# An antibody Fv against a biotin carrier protein from Tepidiforma

The surface covered by this binder was a patch of strands and adjoining loops, where methionine, leucine and proline side chains lay among glutamates. It belonged to the 3-methylcrotonyl-CoA carboxylase alpha subunit/acetyl-CoA carboxylase biotin carboxyl carrier protein of Tepidiforma. All structures and binding effects described here were predicted by a model, and experiments might show otherwise.

Target sequence: MPNELHSPMTGTIKEVLTRPGDHIEPGRELFVVESMKMELPIEAEVAGTVAEVLVSAGERVEQGQPLLRLA

Starting Fv: VH: QLQLQESGPGLVKPSETLTLTCTVSGGSIKERGYFWVWIRQPPGKGLEWIGHISDSGTPNYNPSLKSRVTVSVDTSKNQFSLKLNSVAATDTALYYCARARFVSGQILFKIWGQGTLVTVSS VL: QSALTQPASVSGSPGQSITISCTGTSSDVEGYNDVSWYQQHPGKAPELMIYKNSIRLSGVSDRFSGSKSGNTASLTISGLQAEDEADYYCSSTTSSYLTVFGGGTKLTVL

Folding the sequences together gives this model.
């Protein structure tokens, strides 16, 4: 499996808080998603280096959609 | 260290309204990404989630209690509250407040108050 | 509408392994309804131990492990010790951000 972070919910990306080259650790906030009028952080679950960010602010995402890939 | 303390009456008469307050210390109730939660446990029984309110002010409630429950925040006092209308003996329980965080699709209750017992009795 | 079903009690002797089950309906286990586990000692507030079926919080002994298969999540405690005697609750978050607790399981260490 590719090392991907997937959206835990359907919603709209409000913020992208990471970019390619960033080193991340569990608990690092990576995105903010708006879902059902709540703004919810999406956090890293594993350590790694971000290879690619697959979404942009303003983009609608579905539950399970990949948001980033790790190197 | 963030701490939570429940306060309110220990005894409430049937048909009246129960009001409990949770005071937050060592942190801000306005901090983004947290949910402020009420959970109860009748004596000798299991946990029942009552409801929560998000940092943005959006509440969600247990469908079985929704018609009687309000959760609210007072940011100026760094507190959140539970109002439960029309109480009955079955509302006798230990009431906890908690702070929760949304992690990986789950609302996780990481910090709990010590609980306050509320008895509904004539 | 979903309920999480746990056995009311389990028991084991020191040094043994025991497993506590948590079974949801098919709508609760649609592949995105991960389970968390809480431990509650008598007179104390519950404490979160495991989330996303199997991820232990920092400070939780590796004697505690979690898994999920189909509609059933499991908490396994190996090398059972007297201090493991407690009530255990599973929990899940619905797609509407509602919390569901299982009915709880009392673990007795014989």
């Amino acid at each position: 499996m590719p090392n991907e972070l997937h959206s835990p919910m359907t919603g709209t990306i409000k913020e992208v808080l990471t970019r390619p080259g960033d080193h991340i650790e569990p608990g690092r906030e990576l995105f903010v998603v708006e879902s059902m009028k709540m703004e919810l952080p999406i956090e890293a679950e594993v350590a790694g280096t971000v290879a690619e960010v697959l979404v942009s602010a303003g983009e609608r995402v579905e539950q399970g959609q990949p948001l980033l890939r790790l190197a | 260290q963030l701490q939570l303390q429940e306060s309110g009456p220990g005894l409430v008469k049937p048909s009246e309204t129960l009001t409990l307050t949770c005071t937050v210390s060592g942190g801000s109730i306005k901090e983004r990404g947290y949910f402020w939660v009420w959970i109860r446990q009748p004596p000798g029984k299991g946990l029942e989630w009552i409801g929560h309110i998000s940092d943005s002010g959006t509440p969600n409630y247990n469908p079985s209690l929704k018609s009687r429950v309000t959760v609210s925040v007072d940011t100026s006092k760094n507190q959140f509250s539970l109002k439960l209308n029309s109480v009955a003996a079955t509302d006798t329980a230990l009431y906890y407040c908690a702070r929760a965080r949304f992690v990986s699709g789950q609302i996780l209750f990481k910090i709990w108050g010590q609980g306050t017992l509320v008895t509904v009795s004539s | 509408q979903s309920a999480l079903t746990q056995p009311a009690s389990v028991s084991g002797s020191p040094g043994q392994s025991i497993t506590i089950s948590c079974t949801g309906t098919s709508s609760d286990v649609e592949g995105y309804n991960d389970v968390s586990w809480y431990q509650q000692h008598p007179g104390k507030a519950p404490e979160l131990m495991i989330y996303k079926n199997s991820i232990r919080l920092s400070g939780v002994s590796d004697r505690f492990s979690g898994s999920k298969s189909g509609n059933t999540a499991s908490l396994t405690i190996s090398g059972l010790q007297a201090e493991d005697e407690a009530d255990y609750y599973c929990s899940s978050t619905t797609s509407s951000y509602l919390t569901v607790f299982g009915g709880g399981t009392k673990l007795t260490v014989l």

Binder residues are marked HC for the heavy chain or LC for the light chain, and unmarked residues belong to the target. Numbering runs sequentially along each chain and follows no antibody scheme.

## The CDR3 loops

The first design carried HC unchanged and LC S95L, with no net effect on predicted binding. Neither the starting Fv nor this CDR-L3 variant could be placed on the target with confidence, so no contacts could be assigned to the serine or the leucine. The starting design stayed in place.

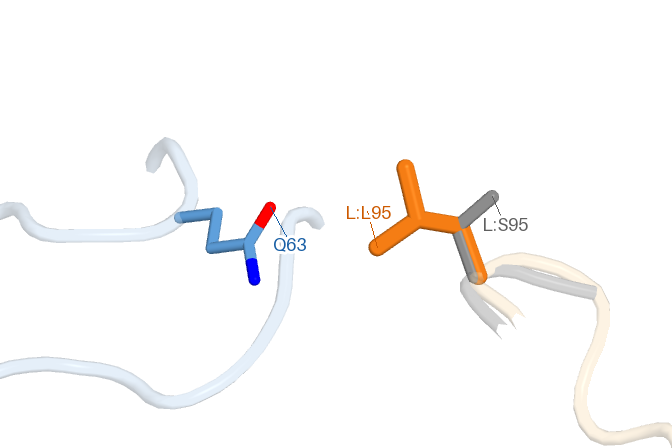
LC S95L is shown with target Gln63, with the old side chain in gray, the new one in orange and the target in blue. In every panel, a dashed line is a polar contact in that particular model; the text goes by what most predictions agree on, which may be fewer bonds.

Introducing HC F102I lowered predicted binding. The swap replaced an aromatic ring in CDR-H3 with a smaller, branched side chain, but with no reliable binding mode before or after, contacts could not explain the loss.

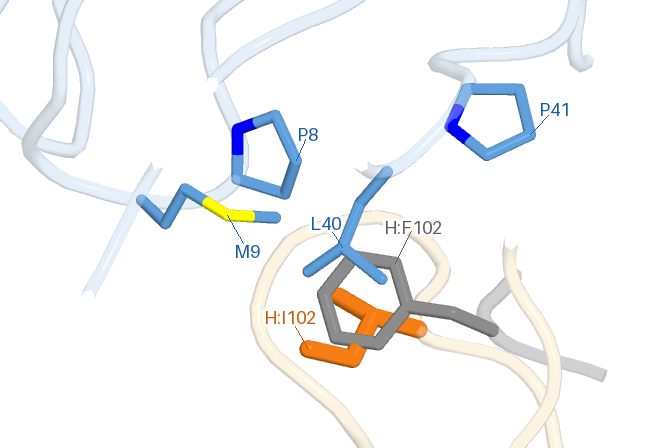
HC F102I is shown with target Pro8, Met9, Leu40 and Pro41.

According to the prediction, the HC R101H variant bound worse than the starting design. A long, positively charged side chain in CDR-H3 became a shorter, mostly neutral one. The placement of the Fv was again too uncertain to interpret, and the arginine stayed.

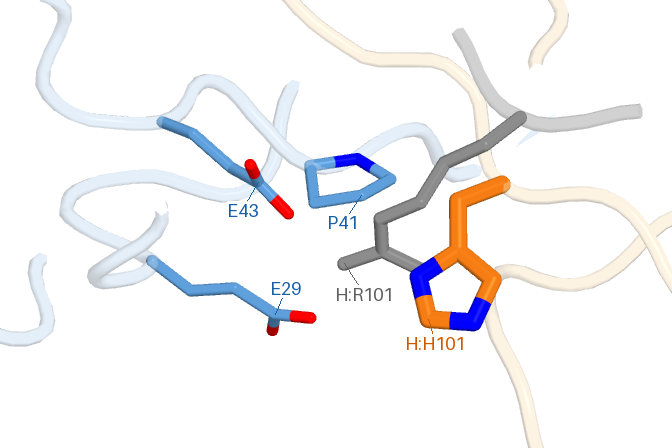
HC R101H is shown with target Glu29, Pro41 and Glu43.

## CDR-H2 and the strand from Met38 to Pro41

The HC S54Y variant's predicted affinity rose far above that of the starting design. The Fv now took up a well-defined position, with HC Tyr54 lying along Met38, Glu39 and Leu40 and hydrogen bonding to the backbone of Glu39. Tyrosine can cover nonpolar side chains while also satisfying an exposed backbone group, which plausibly helped to settle the binder on this strand. The swap was carried forward.

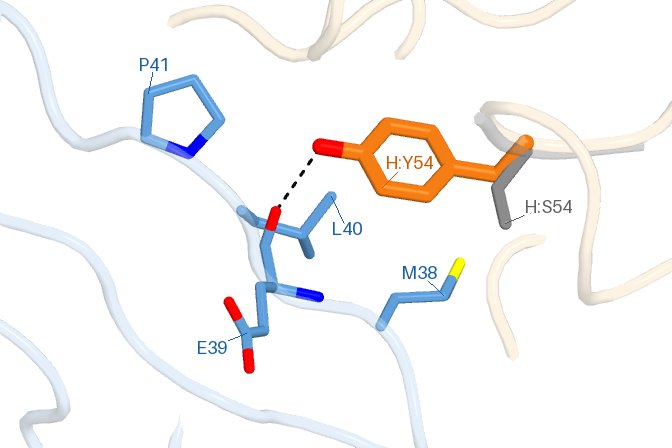
HC S54Y is shown with target Met38, Glu39, Leu40 and Pro41.

## CDR-H3 beside Glu45

Carrying HC S104A, the Fv was predicted to be a stronger binder than the best design so far. HC Ser104 had formed a hydrogen bond to Glu45, whereas the alanine only grazed Glu45 and Pro8. These contacts did not readily explain the gain, although an exposed hydrogen bond may fail to repay the cost of stripping water from its partners. HC Ala104 was kept alongside HC Tyr54.

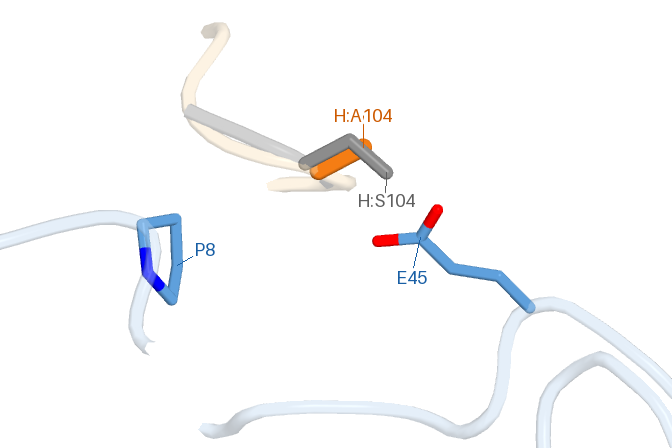
HC S104A is shown with target Pro8 and Glu45.

## The Leu40 patch and its acidic border

LC Y97T, compared with the best design so far, was predicted to reduce affinity sharply. In CDR-L3, LC Tyr97 had hydrogen bonded to Ser35 and rested against Ser35, Met36, Met38 and Leu40. Threonine reached only Met38, probably because it was too short to span the patch or deliver its hydroxyl to the same place. A new salt bridge between HC Arg32 and Glu39 did not make up the loss, and the tyrosine stayed.

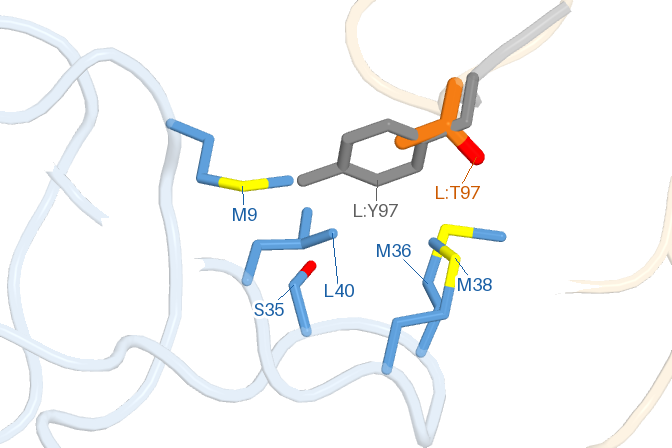
LC Y97T is shown with target Met9, Ser35, Met36, Met38 and Leu40.

The binder was next changed by HC R101T, and predicted binding was impaired. HC Arg101 had formed salt bridges with Glu29 and Glu43, while threonine made no lasting contact. HC Tyr54 also lost its packing against Glu39, and HC Phe102 its contact with Pro8. The arginine therefore seemed both to complement the acidic border and to steady other parts of the interface.

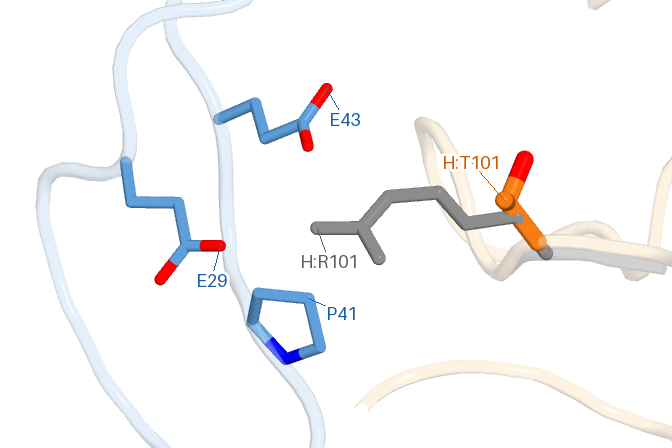
HC R101T is shown with target Glu29, Pro41 and Glu43.

Introducing HC F102I, this time into the best design so far, greatly lowered predicted binding. The ring of HC Phe102 had nestled against Pro8, Met9 and Leu40, and with isoleucine the Fv no longer had a dependable position. Hydrophobicity alone appeared insufficient at a site where a broad, flat ring could link the target's loop to its strand.

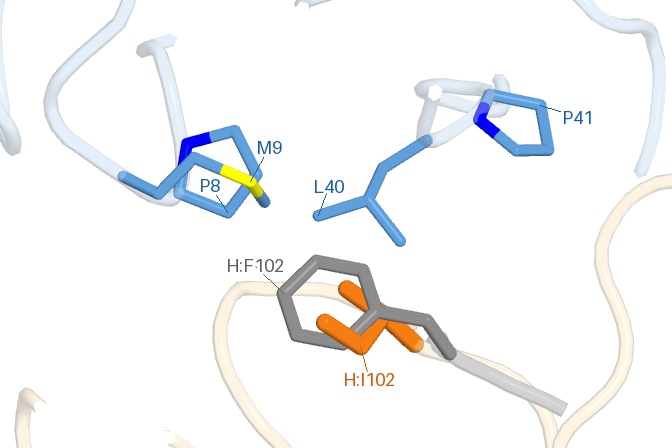
HC F102I is shown with target Pro8, Met9, Leu40 and Pro41.

In the prediction, the HC F35Y variant bound far worse than the best design so far. HC Phe35 of CDR-H1 had touched Met38 and Leu40, but tyrosine kept only the contact with Met38. The sole chemical difference was a hydroxyl, which may have crowded the site or been buried among nonpolar groups without a partner.

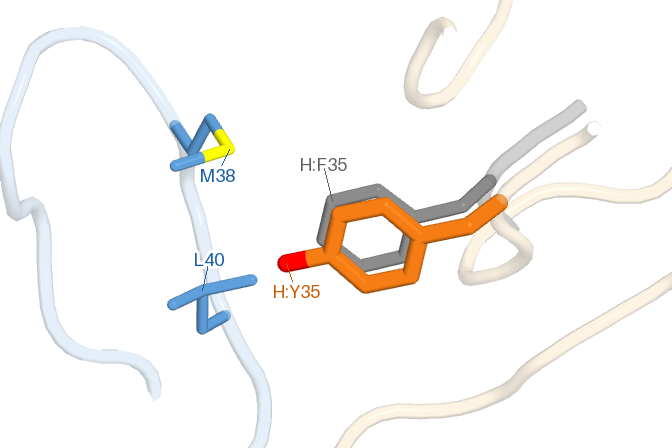
HC F35Y is shown with target Met38 and Leu40.

The computed affinity of the HC F35M/V103L design sank far below that of the best design so far. Beforehand, HC Phe35 had lain against Met38 and Leu40, and HC Val103 of CDR-H3 had only brushed Glu43. Afterward, no binding mode could be trusted. Trading a rigid ring for a flexible chain was a plausible cause, but neither swap was tested alone, so the loss could not be assigned. Both were dropped.

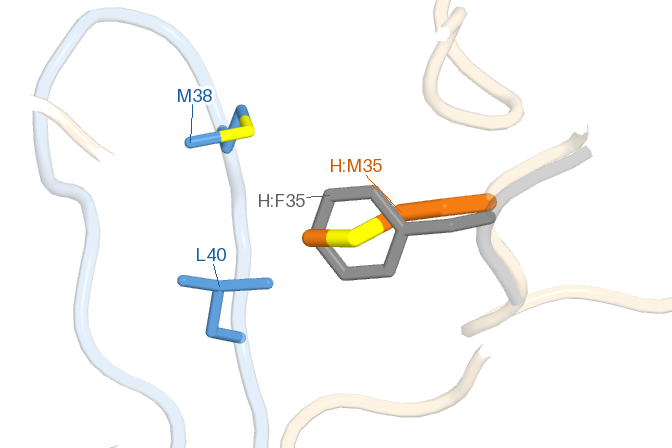
HC F35M is shown with target Met38 and Leu40.

With HC R101H now placed in the best design so far, the Fv was expected to be a weaker binder. Histidine gave up the salt bridges to Glu29 and Glu43 and found no stable replacement, and HC Phe102 again parted from Pro8. The resemblance to the threonine design suggested that this position needed the reach and positive charge of arginine, which was retained.

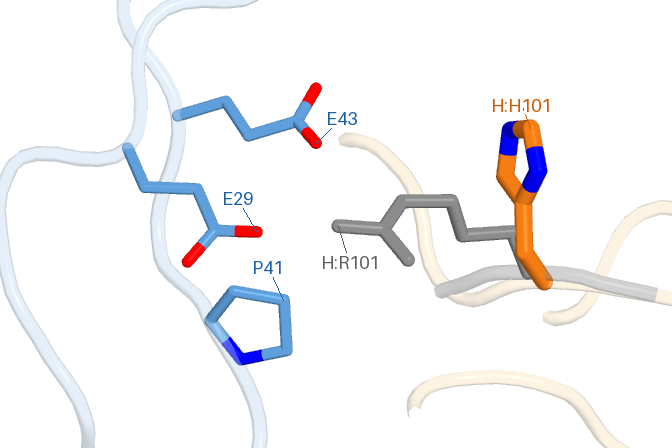
HC R101H is shown with target Glu29, Pro41 and Glu43.

## The heavy chain near Val32 and Glu43

HC G33F/V103I was predicted to enhance affinity over the best design so far. HC Gly33 of CDR-H1 had made no persistent contact, whereas phenylalanine settled against Glu29, Val32 and Pro41. Its neighbor HC Arg32 gained salt bridges to Glu15 and Glu39. In CDR-H3, HC Ile103 skimmed Glu43 much as the valine had. The contacts pointed to the newly covered surface and added charge pairing as likely reasons, although no design separated the two swaps. Both were carried forward.

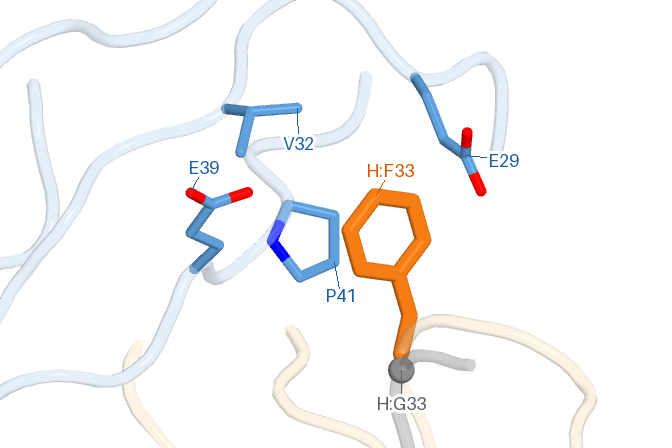
HC G33F is shown with target Glu29, Val32, Glu39 and Pro41.

## Loop positions on both chains

The binder was then changed by HC G57E, with little net effect on predicted binding. Neither glycine nor glutamate at this CDR-H2 position engaged the target, so the added charge probably remained in solvent, away from the target's glutamates. HC Phe35 lost its contact with Met38 at no evident cost. The swap was not kept.

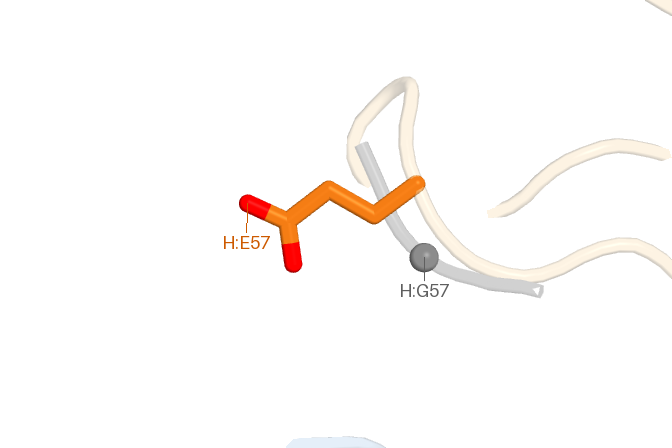
HC G57E is shown with no target residue close enough to be drawn.

Introducing LC N33Q left predicted binding essentially intact. LC Asn33 of CDR-L1 had made only glancing contact with Gln63, and the longer glutamine made none that lasted. That contact seemed to have contributed little, and the asparagine stayed.

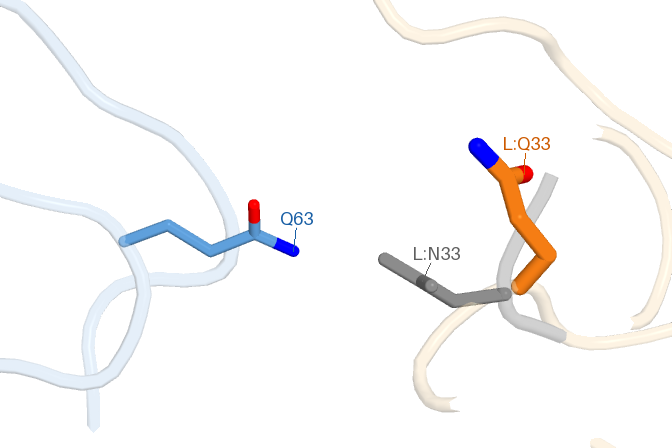
LC N33Q is shown with target Gln63.

According to the prediction, the LC L98R variant bound about as well as the best design so far. Although this CDR-L3 position adjoined LC Tyr97, neither leucine nor arginine held any contact with the target. A positive charge apparently offered nothing without a carboxylate to pair with, and the swap was set aside.

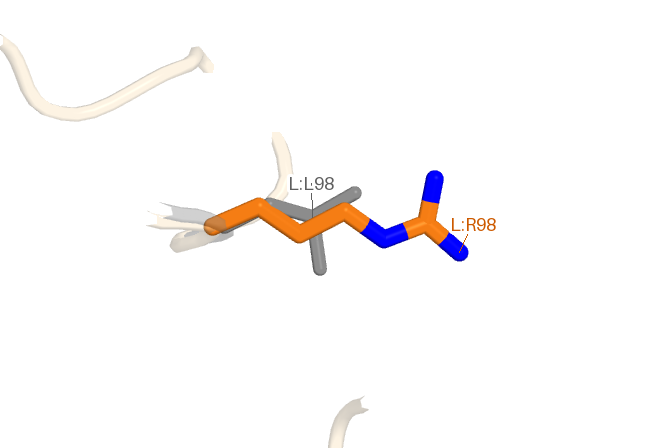
LC L98R is shown with no target residue close enough to be drawn.

The HC G105L variant's modelled affinity fell below that of the best design so far. HC Gly105 of CDR-H3 had scarcely reached Pro8, and leucine pressed against it. However, HC Phe102 lost its own contact with Pro8, and LC Ser96 came away from Met36. The added bulk, or the loss of glycine's backbone freedom, may have shifted the binder and cost more than the new contact returned. The glycine stayed.

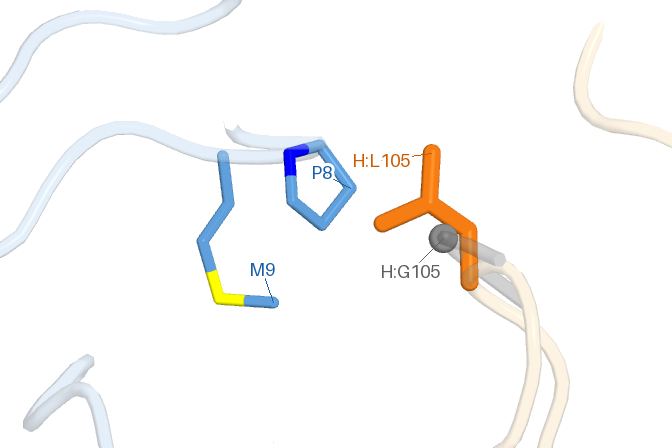
HC G105L is shown with target Pro8 and Met9.

## CDR-H2 beside Glu39

Carrying the reversion HC Y54S, the Fv was predicted to bind much like the best design so far. Serine touched only Met38, giving up the tyrosine's contacts with Glu39 and Leu40 and its backbone hydrogen bond. Meanwhile, HC Phe33 spread onto Glu39 and Leu40, and HC Ser56 hydrogen bonded to the backbone of Lys37. The tyrosine that had mattered so much earlier thus seemed dispensable once HC Phe33 was available to cover the same strand. With no gain, the reversion was not adopted.

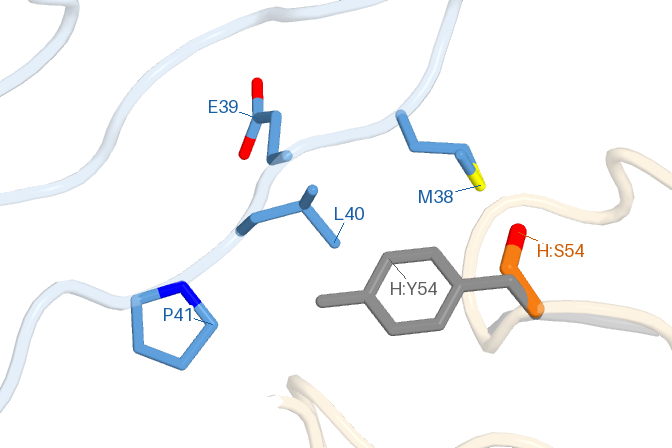
HC Y54S is shown with target Met38, Glu39, Leu40 and Pro41.

HC Y54L, compared with the best design so far, was predicted to roughly preserve affinity. Leucine still covered Met38 and Leu40 but lost both the packing and the hydrogen bond at Glu39, a residue that HC Phe33 now touched. This again suggested that CDR-H1 could compensate for CDR-H2. HC Tyr54 remained.

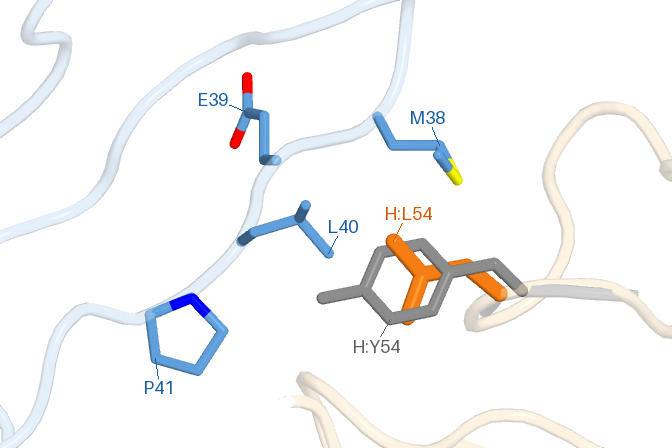
HC Y54L is shown with target Met38, Glu39, Leu40 and Pro41.

## The interface as a whole

The best design overall carried HC G33F/S54Y/V103I/S104A with an unchanged light chain. It was predicted to bind far better than the starting Fv, and its interface was modelled with confidence.

Final Fv: VH: QLQLQESGPGLVKPSETLTLTCTVSGGSIKERFYFWVWIRQPPGKGLEWIGHIYDSGTPNYNPSLKSRVTVSVDTSKNQFSLKLNSVAATDTALYYCARARFIAGQILFKIWGQGTLVTVSS VL: QSALTQPASVSGSPGQSITISCTGTSSDVEGYNDVSWYQQHPGKAPELMIYKNSIRLSGVSDRFSGSKSGNTASLTISGLQAEDEADYYCSSTTSSYLTVFGGGTKLTVL

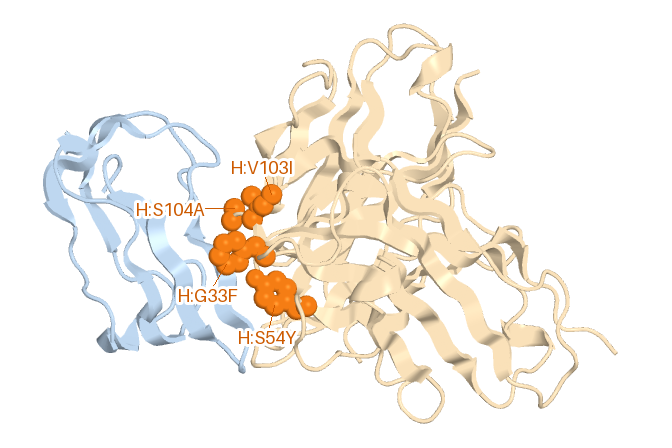
The whole final complex is shown with the target in pale blue, the binder in pale orange and the side chains that differ from the start as orange spheres.

The predictions favored aromatic side chains gathered around Met38 and Leu40. HC Phe35 lay on those residues, HC Phe102 linked Leu40 to Pro8 and Met9, and LC Tyr97 extended the cover to Ser35 and Met36, with LC Ser96 beside it. HC Phe33, which arrived together with HC Ile103, reached toward Val32 and Pro41. HC Tyr54 brought a large gain before that pair was present, but serine or leucine served about equally well afterward.

Around this nonpolar center, the favored design met glutamates with long, basic side chains. HC Arg101 paired with Glu29 and Glu43, HC Arg32 with Glu15 and Glu39, and LC Lys52 with Glu45, although only HC Arg101 was tested by swapping. Small residues, HC Ala104 and HC Gly105, were preferred near Pro8.

The changes to avoid, by these predictions, were replacing the ring of HC Phe102 or LC Tyr97 with a short branched side chain, adding a hydroxyl to HC Phe35, shortening and neutralizing HC Arg101, and adding bulk at HC Gly105. Charges placed where they found no partner on the target brought no predicted benefit.